The target was a bacterial HTH cro/C1-type domain-containing protein.

Target sequence: MKNKNNKNLTSFEQLMQDPKQREKFDKEYSKFIIKEFLLEAMNENHMSVRKLAEESGVSTSIIQNIKSEKSTNITFNTLNSLMSTLGYRIIIEKIEKPVKKVKEKR

Starting nanobody, numbered sequentially along the chain: QVQLVESGGGLVQAGDSLRLSCAASGRTSRIVLMAWFRQAPGKEREFVAAIFSSGRTTYYADSVRGRFTISKDNAKNTVNLRMNSLKSEDTAIYYCAARDPNYYGSGPSESDFDYWGQGTQVTVSS

All structures and binding outcomes described here were computed, not measured in experiments.

The first step combined Asn102Arg and Ser106Tyr in the binder's CDR3, and predicted affinity decreased. The backbone of Asn102 had formed a hydrogen bond with target Tyr29, which the arginine did not maintain, while the new tyrosine only grazed target Arg22. Binder Arg56 also came near target Lys31. The lost bond and this pairing of positive charges may both have contributed, and the starting design remained the parent.

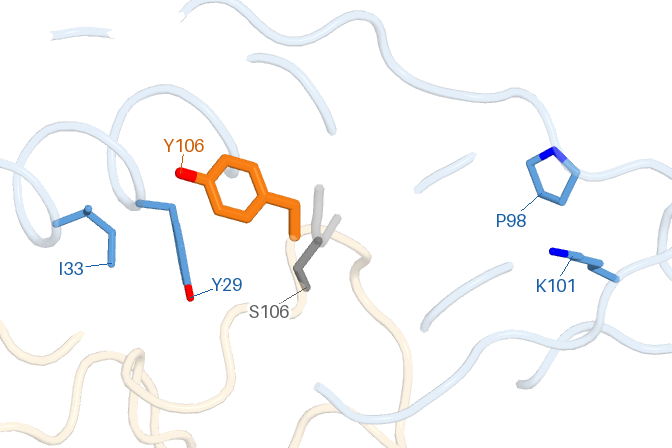
Ser106Tyr with target Tyr29, Ile33, Pro98 and Lys101; close-ups show the old side chain in gray, the new one in orange and target residues in blue. These views use one predicted model apiece and draw its polar contacts as dashes; a bond that most other predictions lack is treated as absent in the text.

Phe52Gln in CDR2 and Gly107Arg in CDR3 came next, and were expected to hurt badly. Binder Phe52 had rested against target Phe25, Glu28 and Tyr29, whereas Gly107 had only brushed Arg22. The variant could not be placed reliably on the target. Replacing a ring among aromatic neighbors with a polar amide was a plausible cause, as was putting one arginine near another.

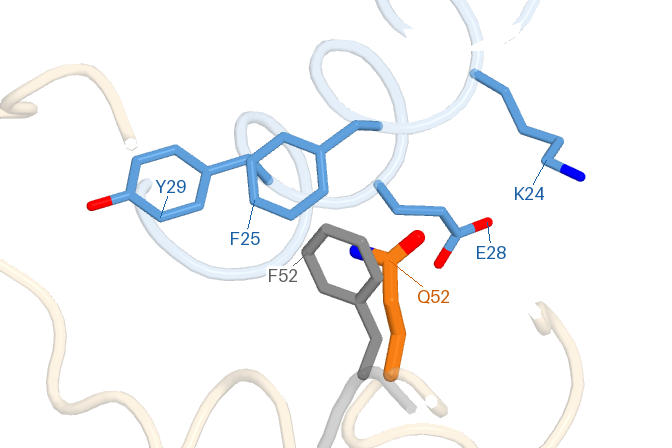
Phe52Gln with target Lys24, Phe25, Glu28 and Tyr29.

With Pro101Leu, Asn102Arg and Gly107Gln, all in CDR3, predicted affinity was about the same. Leucine extended the proline's contact with target Phe32 to Ile33 and Glu36, and binder Tyr103 gained a hydrogen bond to target Glu40. Arg102 kept the backbone bond to Tyr29 this time, and Gln107 made no lasting contact. Binder Arg56 again approached target Lys31, perhaps offsetting the gains. The parent was retained.

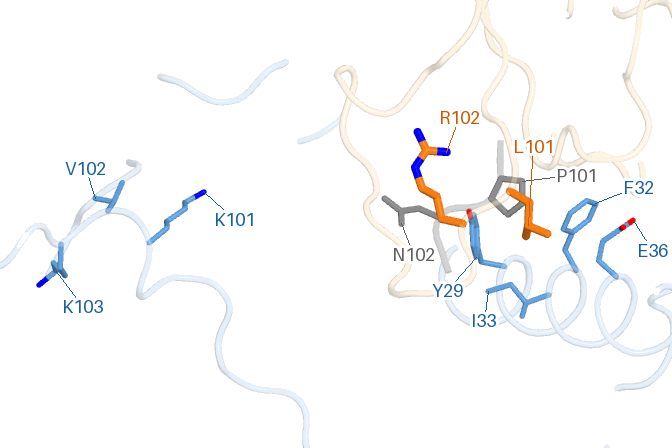
Pro101Leu and Asn102Arg with target Tyr29, Phe32, Ile33 and Glu36.

The fourth step, Ser54Asn in CDR2 with Asp100Leu and Asn102Arg in CDR3, was predicted to be harmless but no improvement. Asn54 preserved the serine's hydrogen bond to target Glu28 and added one to Glu69. Leu100 gave up a faint contact with target Tyr29, while Arg102 kept its backbone bond there. Elsewhere, binder Leu33 and Ser53 lost their packing against target Phe25 and Phe32, respectively, so gains and losses may have cancelled. The parent stood.

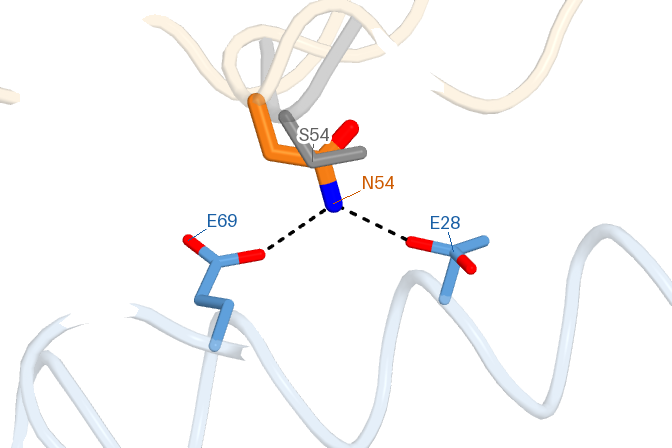
Ser54Asn with target Glu28 and Glu69.

When Leu33Ile in CDR1, Tyr59Leu in CDR2 and Ser106Tyr in CDR3 were combined, the modelled interaction got stronger. The contacts did not readily explain why. Leu59 still lay against target Met16, Gln21 and Lys24, but lacked the tyrosine's contact with Leu15 and its packing and hydrogen bond with Phe25. Binder Ile33 touched Phe25 more lightly than leucine had, and Tyr106 found no stable partner, although Pro101 now reached target Ile33. This variant became the parent.

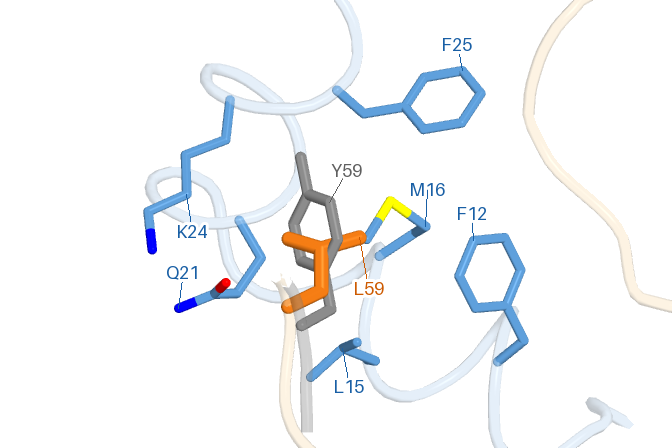
Tyr59Leu with target Phe12, Leu15, Met16, Gln21, Lys24 and Phe25.

The sixth step made Thr57Arg in CDR2 with Tyr106Phe and Ser109Tyr in CDR3. Predicted affinity was far lower, and no dependable binding arrangement emerged. Binder Thr57 had fitted against target Lys24 and Glu28, hydrogen bonding to the latter, and Ser109 had bonded to target Glu13; Tyr106 had no regular partner. Bulky replacements for small hydroxyl-bearing residues may have crowded the interface. The mutations were discarded.

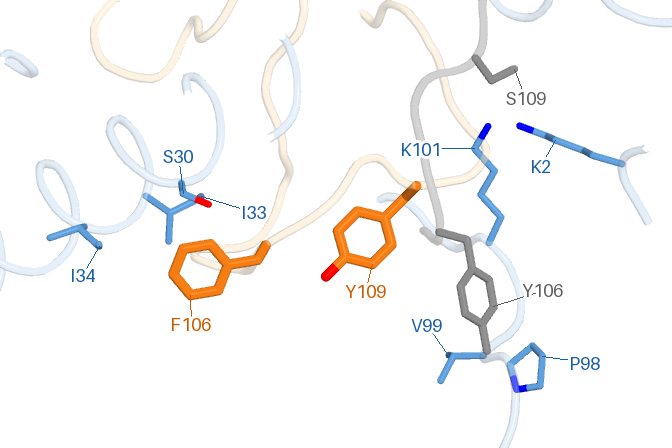
Tyr106Phe and Ser109Tyr, laid onto the parent's pose, with target Lys2, Ser30, Ile33, Ile34 and Lys101.

Ile33Val, Thr58Asp and Ser109Lys, spread over the three CDRs, left predicted affinity essentially unchanged. Val33 lost the light contact with target Phe25. Asp58 retained the hydrogen bond to target Lys24, which came from the binder's backbone and so did not strictly require threonine. Lys109 gave up the serine's bond to target Glu13, but binder Glu110 formed bonds to Thr10 and Glu13, possibly compensating. None of these mutations was kept.

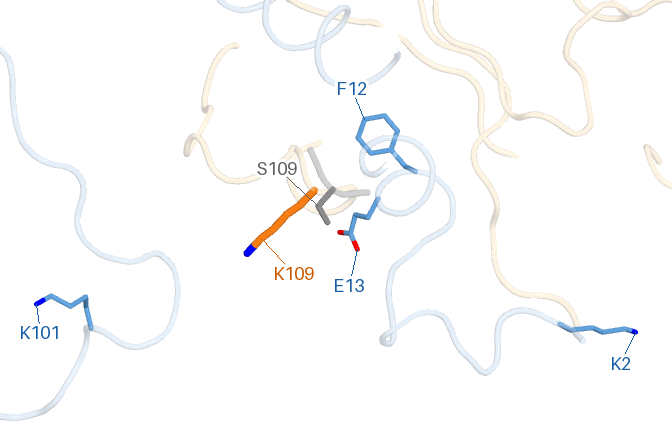
Ser109Lys with target Lys2, Phe12, Glu13 and Lys101.

In the eighth step, CDR3 received Arg99Ile, Asp112Asn and Phe113Pro, and the modelled interaction got weaker. Each mutation removed a contact: the hydrogen bond from Arg99 to target Tyr29, the salt bridge from Asp112 to target Lys103, and the packing of Phe113 against target Phe12. The binder shifted, and its Pro108 left target Met16 and Arg22. A new salt bridge between binder Arg30 and target Glu40 apparently could not make up for this, and the parent was kept.

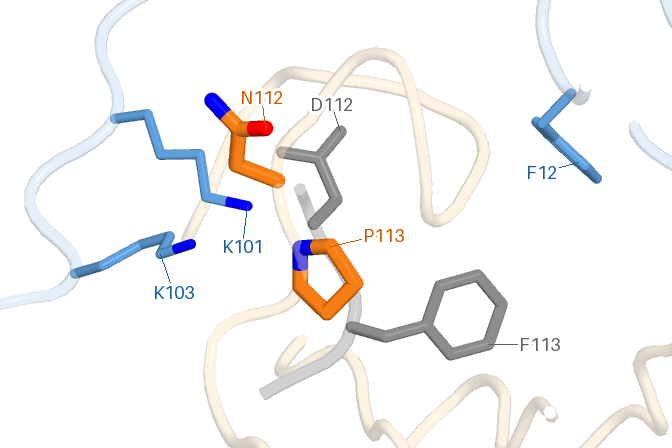
Asp112Asn and Phe113Pro with target Phe12, Lys101 and Lys103.

Arg30Lys in CDR1, paired with Pro101Leu in CDR3, was predicted to be helpful. Arg30 had only skimmed target Phe32 and Glu36, whereas the lysine formed salt bridges with Glu36 and Glu40. Leu101 lay against target Phe32 and Glu36, and binder Tyr103 again bonded to Glu40. Because Pro101Leu had appeared in the neutral third step, the lysine's pairing with these acidic residues was an attractive explanation, though neither mutation was tested alone. Both were carried forward.

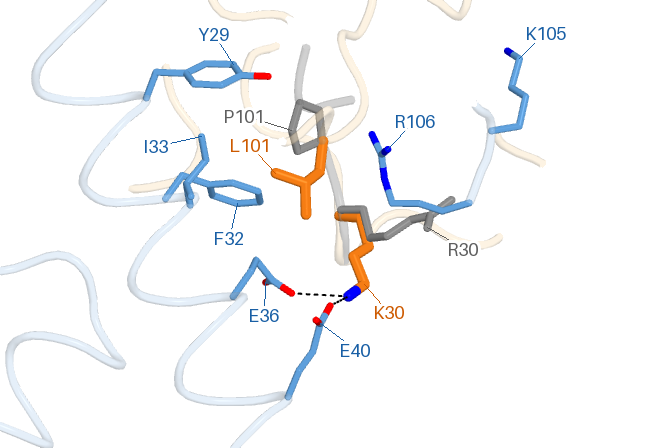
Pro101Leu and Arg30Lys with target Tyr29, Phe32, Ile33, Glu36 and Glu40.

The tenth step introduced Arg56Asp in CDR2 with Arg99Gln and Ser109Ile in CDR3, and predicted affinity increased. Yet all three positions lost contact. Asp56 lacked the arginine's hydrogen bonds to the backbone of target Ser68 and Glu69, Gln99 only grazed target Phe25 and Tyr29, and Ile109 could not donate the serine's bond to Glu13. The benefit may have been indirect, since binder Ile33, Leu101 and Pro108 gained packing against target Phe25, Tyr29 and Phe12, respectively. This became the new parent.

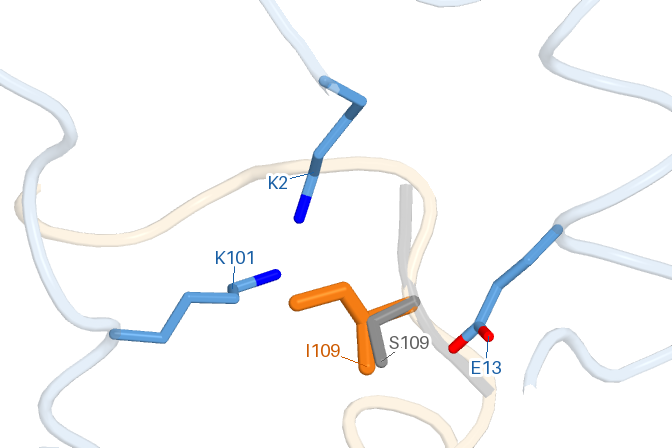
Ser109Ile with target Lys2, Glu13 and Lys101.

Ile31Val in CDR1, with Ser111Gly and Asp112Leu in CDR3, was expected to hurt. Position 31 stayed in light contact with target Phe32, but Gly111 lost the backbone hydrogen bond to target Lys103, and Leu112 merely brushed target Lys101. Glycine may have loosened the loop. The binder shifted, gaining a salt bridge from its Glu110 to target Arg22 but breaking the one from its Lys30 to Glu40. The parent was unchanged.

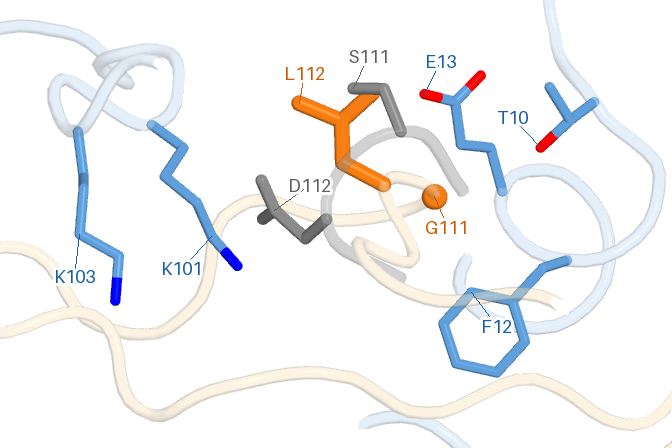
Asp112Leu and Ser111Gly with target Thr10, Phe12, Glu13, Lys101 and Lys103.

After Thr57Ile and Thr58Ile in CDR2, predicted affinity decreased sharply. Ile57 still lay against target Lys24 and Glu28, but had no hydroxyl to bond with the glutamate, and Ile58 lost the backbone bond to Lys24. Binder Asp56 came near the like-charged Glu28, and Leu59 withdrew from target Met16 and Lys24. Isoleucine is β-branched like threonine, so the result suggested that this stretch needed polarity as well as shape. The pair was dropped.

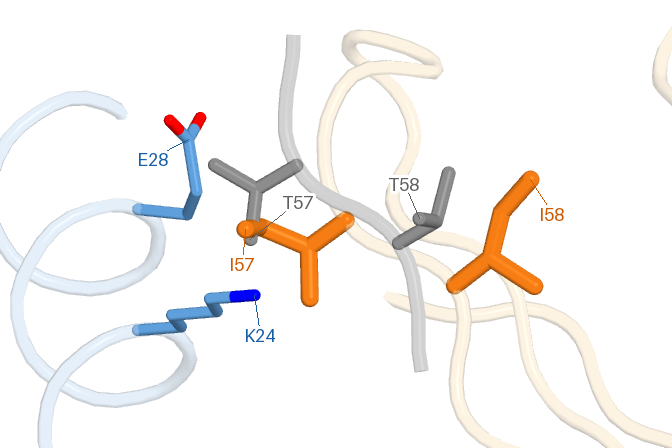
Thr57Ile and Thr58Ile with target Lys24 and Glu28.

The thirteenth step joined Phe52Met in CDR2 to Tyr106Trp and Asp112Glu in CDR3. The modelled interaction got much weaker. Met52 kept contact with target Phe25 and Glu28 and added Tyr29, Trp106 moved from the edge of target Asp26 and Ser30 onto Ile95, and Glu112 lost a faint contact with Lys103. These contacts hardly accounted for so large a fall, although the binder did shift, and flexible methionine may have been a poorer anchor than a rigid ring. The parent was retained.

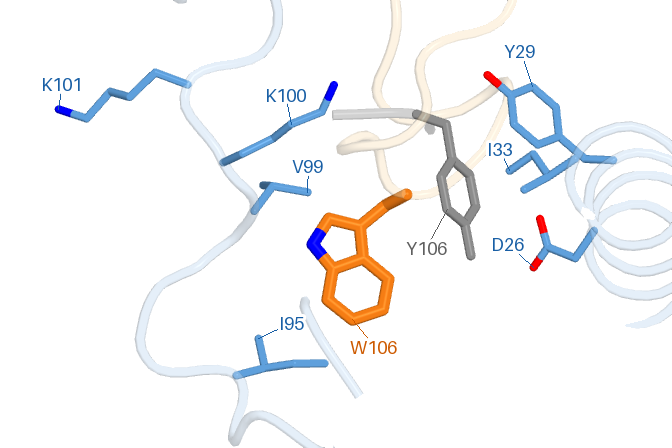
Tyr106Trp with target Asp26, Tyr29, Ile33, Ile95 and Lys101.

For Val32Phe, Leu59Arg and Pro108Ala, one in each CDR, predicted affinity was lower. The new phenylalanine added target Phe25 and Glu28 to the valine's partners, Tyr29 and Phe32. However, Arg59 left target Met16 and, despite bonding to Gln21, brought positive charge beside Lys24. Ala108 lost the proline's packing against target Phe12, Met16 and Arg22. The binder shifted, and the backbone bonds from its Thr58 and Asn102 broke. These losses probably outweighed the larger ring, and the variant was set aside.

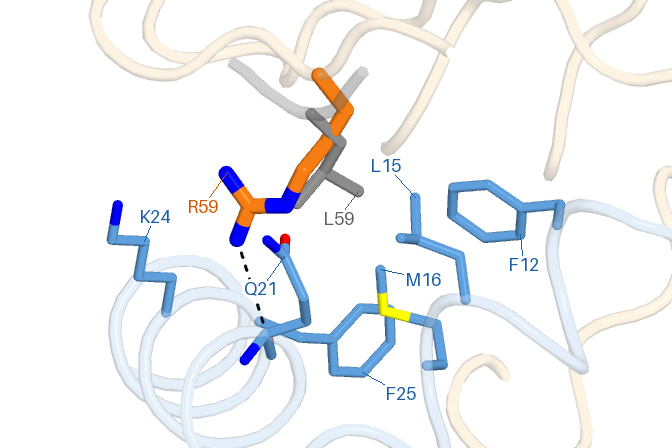
Leu59Arg with target Phe12, Leu15, Met16, Gln21, Lys24 and Phe25.

Tyr106Lys and Asp114Tyr, both in CDR3, made little difference to predicted affinity. The original residues had been peripheral, Tyr106 brushing target Asp26 and Ser30, and Asp114 brushing target Lys103. Neither replacement made a lasting contact, so there was probably little to gain or lose. The parent stayed as it was.

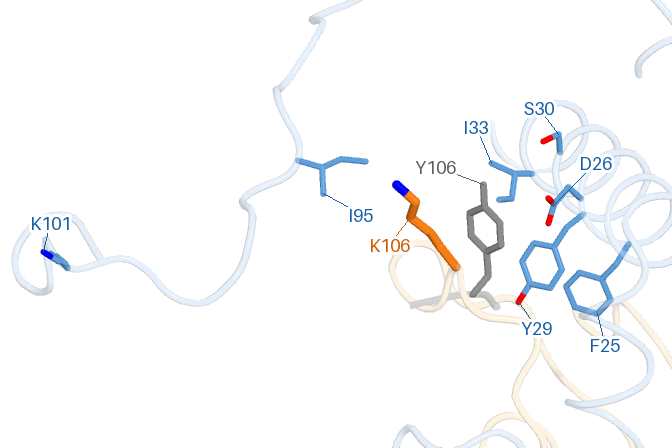
Tyr106Lys with target Asp26, Tyr29, Ser30 and Ile33.

The sixteenth step, Val32Ile in CDR1, Phe52Val in CDR2 and Tyr103His in CDR3, was predicted to be very harmful. No trustworthy complex was obtained. In the parent, Val32 had met target Tyr29 and Phe32, Phe52 had covered target Phe25 and Glu28, and Tyr103 had leaned on target Ile33 while bonding to Glu40. Shrinking both aromatic residues may have undermined this surface, and the mutations were rejected.

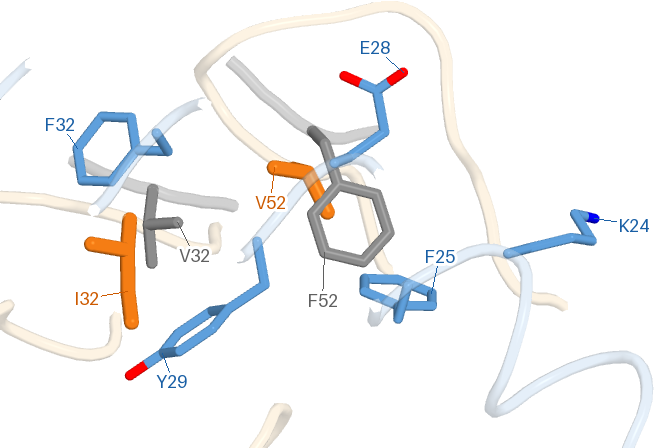
Phe52Val and Val32Ile with target Lys24, Phe25, Glu28, Tyr29 and Phe32.

With Lys30Tyr and Val32Glu in CDR1 and Tyr106Leu in CDR3, predicted affinity fell below the parent's. Tyr30 exchanged the salt bridge to target Glu40 for packing against target Arg106. Glu32 remained between target Tyr29 and Phe32, probably an unfavorable setting for a charge. Leu106 gained a backbone hydrogen bond to target Arg22, but binder Tyr103 lost its packing against target Ile33. The parent was kept.

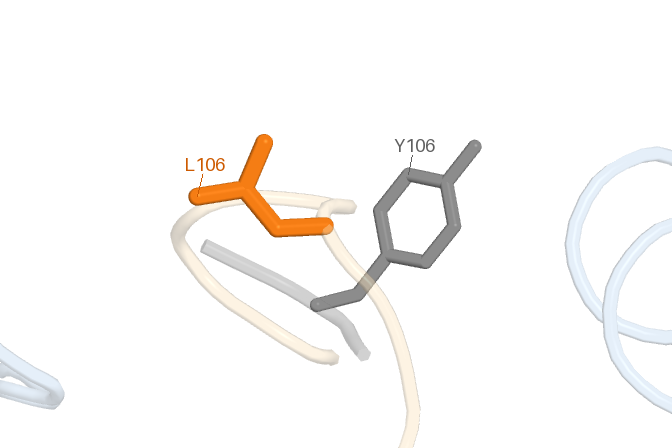
Tyr106Leu, with the parent laid onto the variant's pose and no target residue near enough to draw.

The best design was therefore the product of the tenth step, carrying Arg30Lys, Leu33Ile, Arg56Asp, Tyr59Leu, Arg99Gln, Pro101Leu, Ser106Tyr and Ser109Ile. Its predicted affinity was far higher than that of the starting nanobody, and its interface was modelled with confidence.

Final sequence: QVQLVESGGGLVQAGDSLRLSCAASGRTSKIVIMAWFRQAPGKEREFVAAIFSSGDTTLYADSVRGRFTISKDNAKNTVNLRMNSLKSEDTAIYYCAAQDLNYYGYGPIESDFDYWGQGTQVTVSS

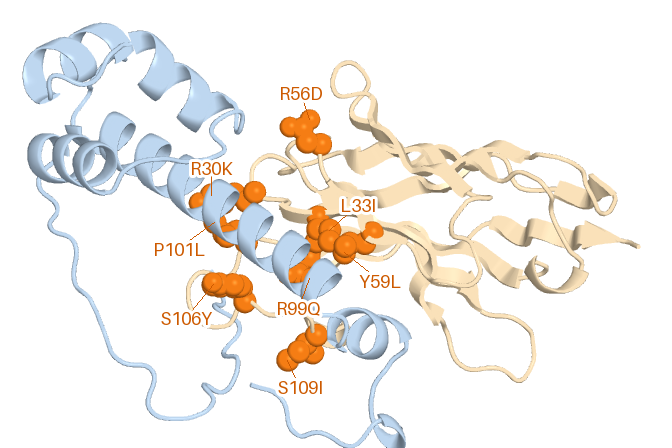
The final complex, with the target in pale blue, the binder in pale orange and side chains that differ from the start as orange spheres.

Overall, the predictions favored nonpolar side chains along the target's helical surface. Binder Phe47, Pro108 and Phe113 gathered around target Phe12, Leu59 met Met16, Ile33 and Phe52 covered Phe25, and Val32 and Leu101 lay against Tyr29 and Phe32. Polar partners bordered this surface: the hydroxyls of binder Ser54 and Thr57 for target Glu28, a positive Lys30 and the Tyr103 hydroxyl for Glu40, and backbone bonds from Thr58, Asn102 and Ser111 to target Lys24, Tyr29 and Lys103, respectively.

Because mutations always came in groups, individual preferences remained inferences. The clearest warnings were against replacing binder Phe52 or Thr57, since every such variant was predicted to bind far more weakly. The predictions also discouraged charge at binder positions 32 and 59 and the loss of Pro108 or Phe113, while positions 106, 109 and 114 appeared more tolerant. They favored keeping the nonpolar core and its bordering hydrogen bonds intact over adding contacts at their expense.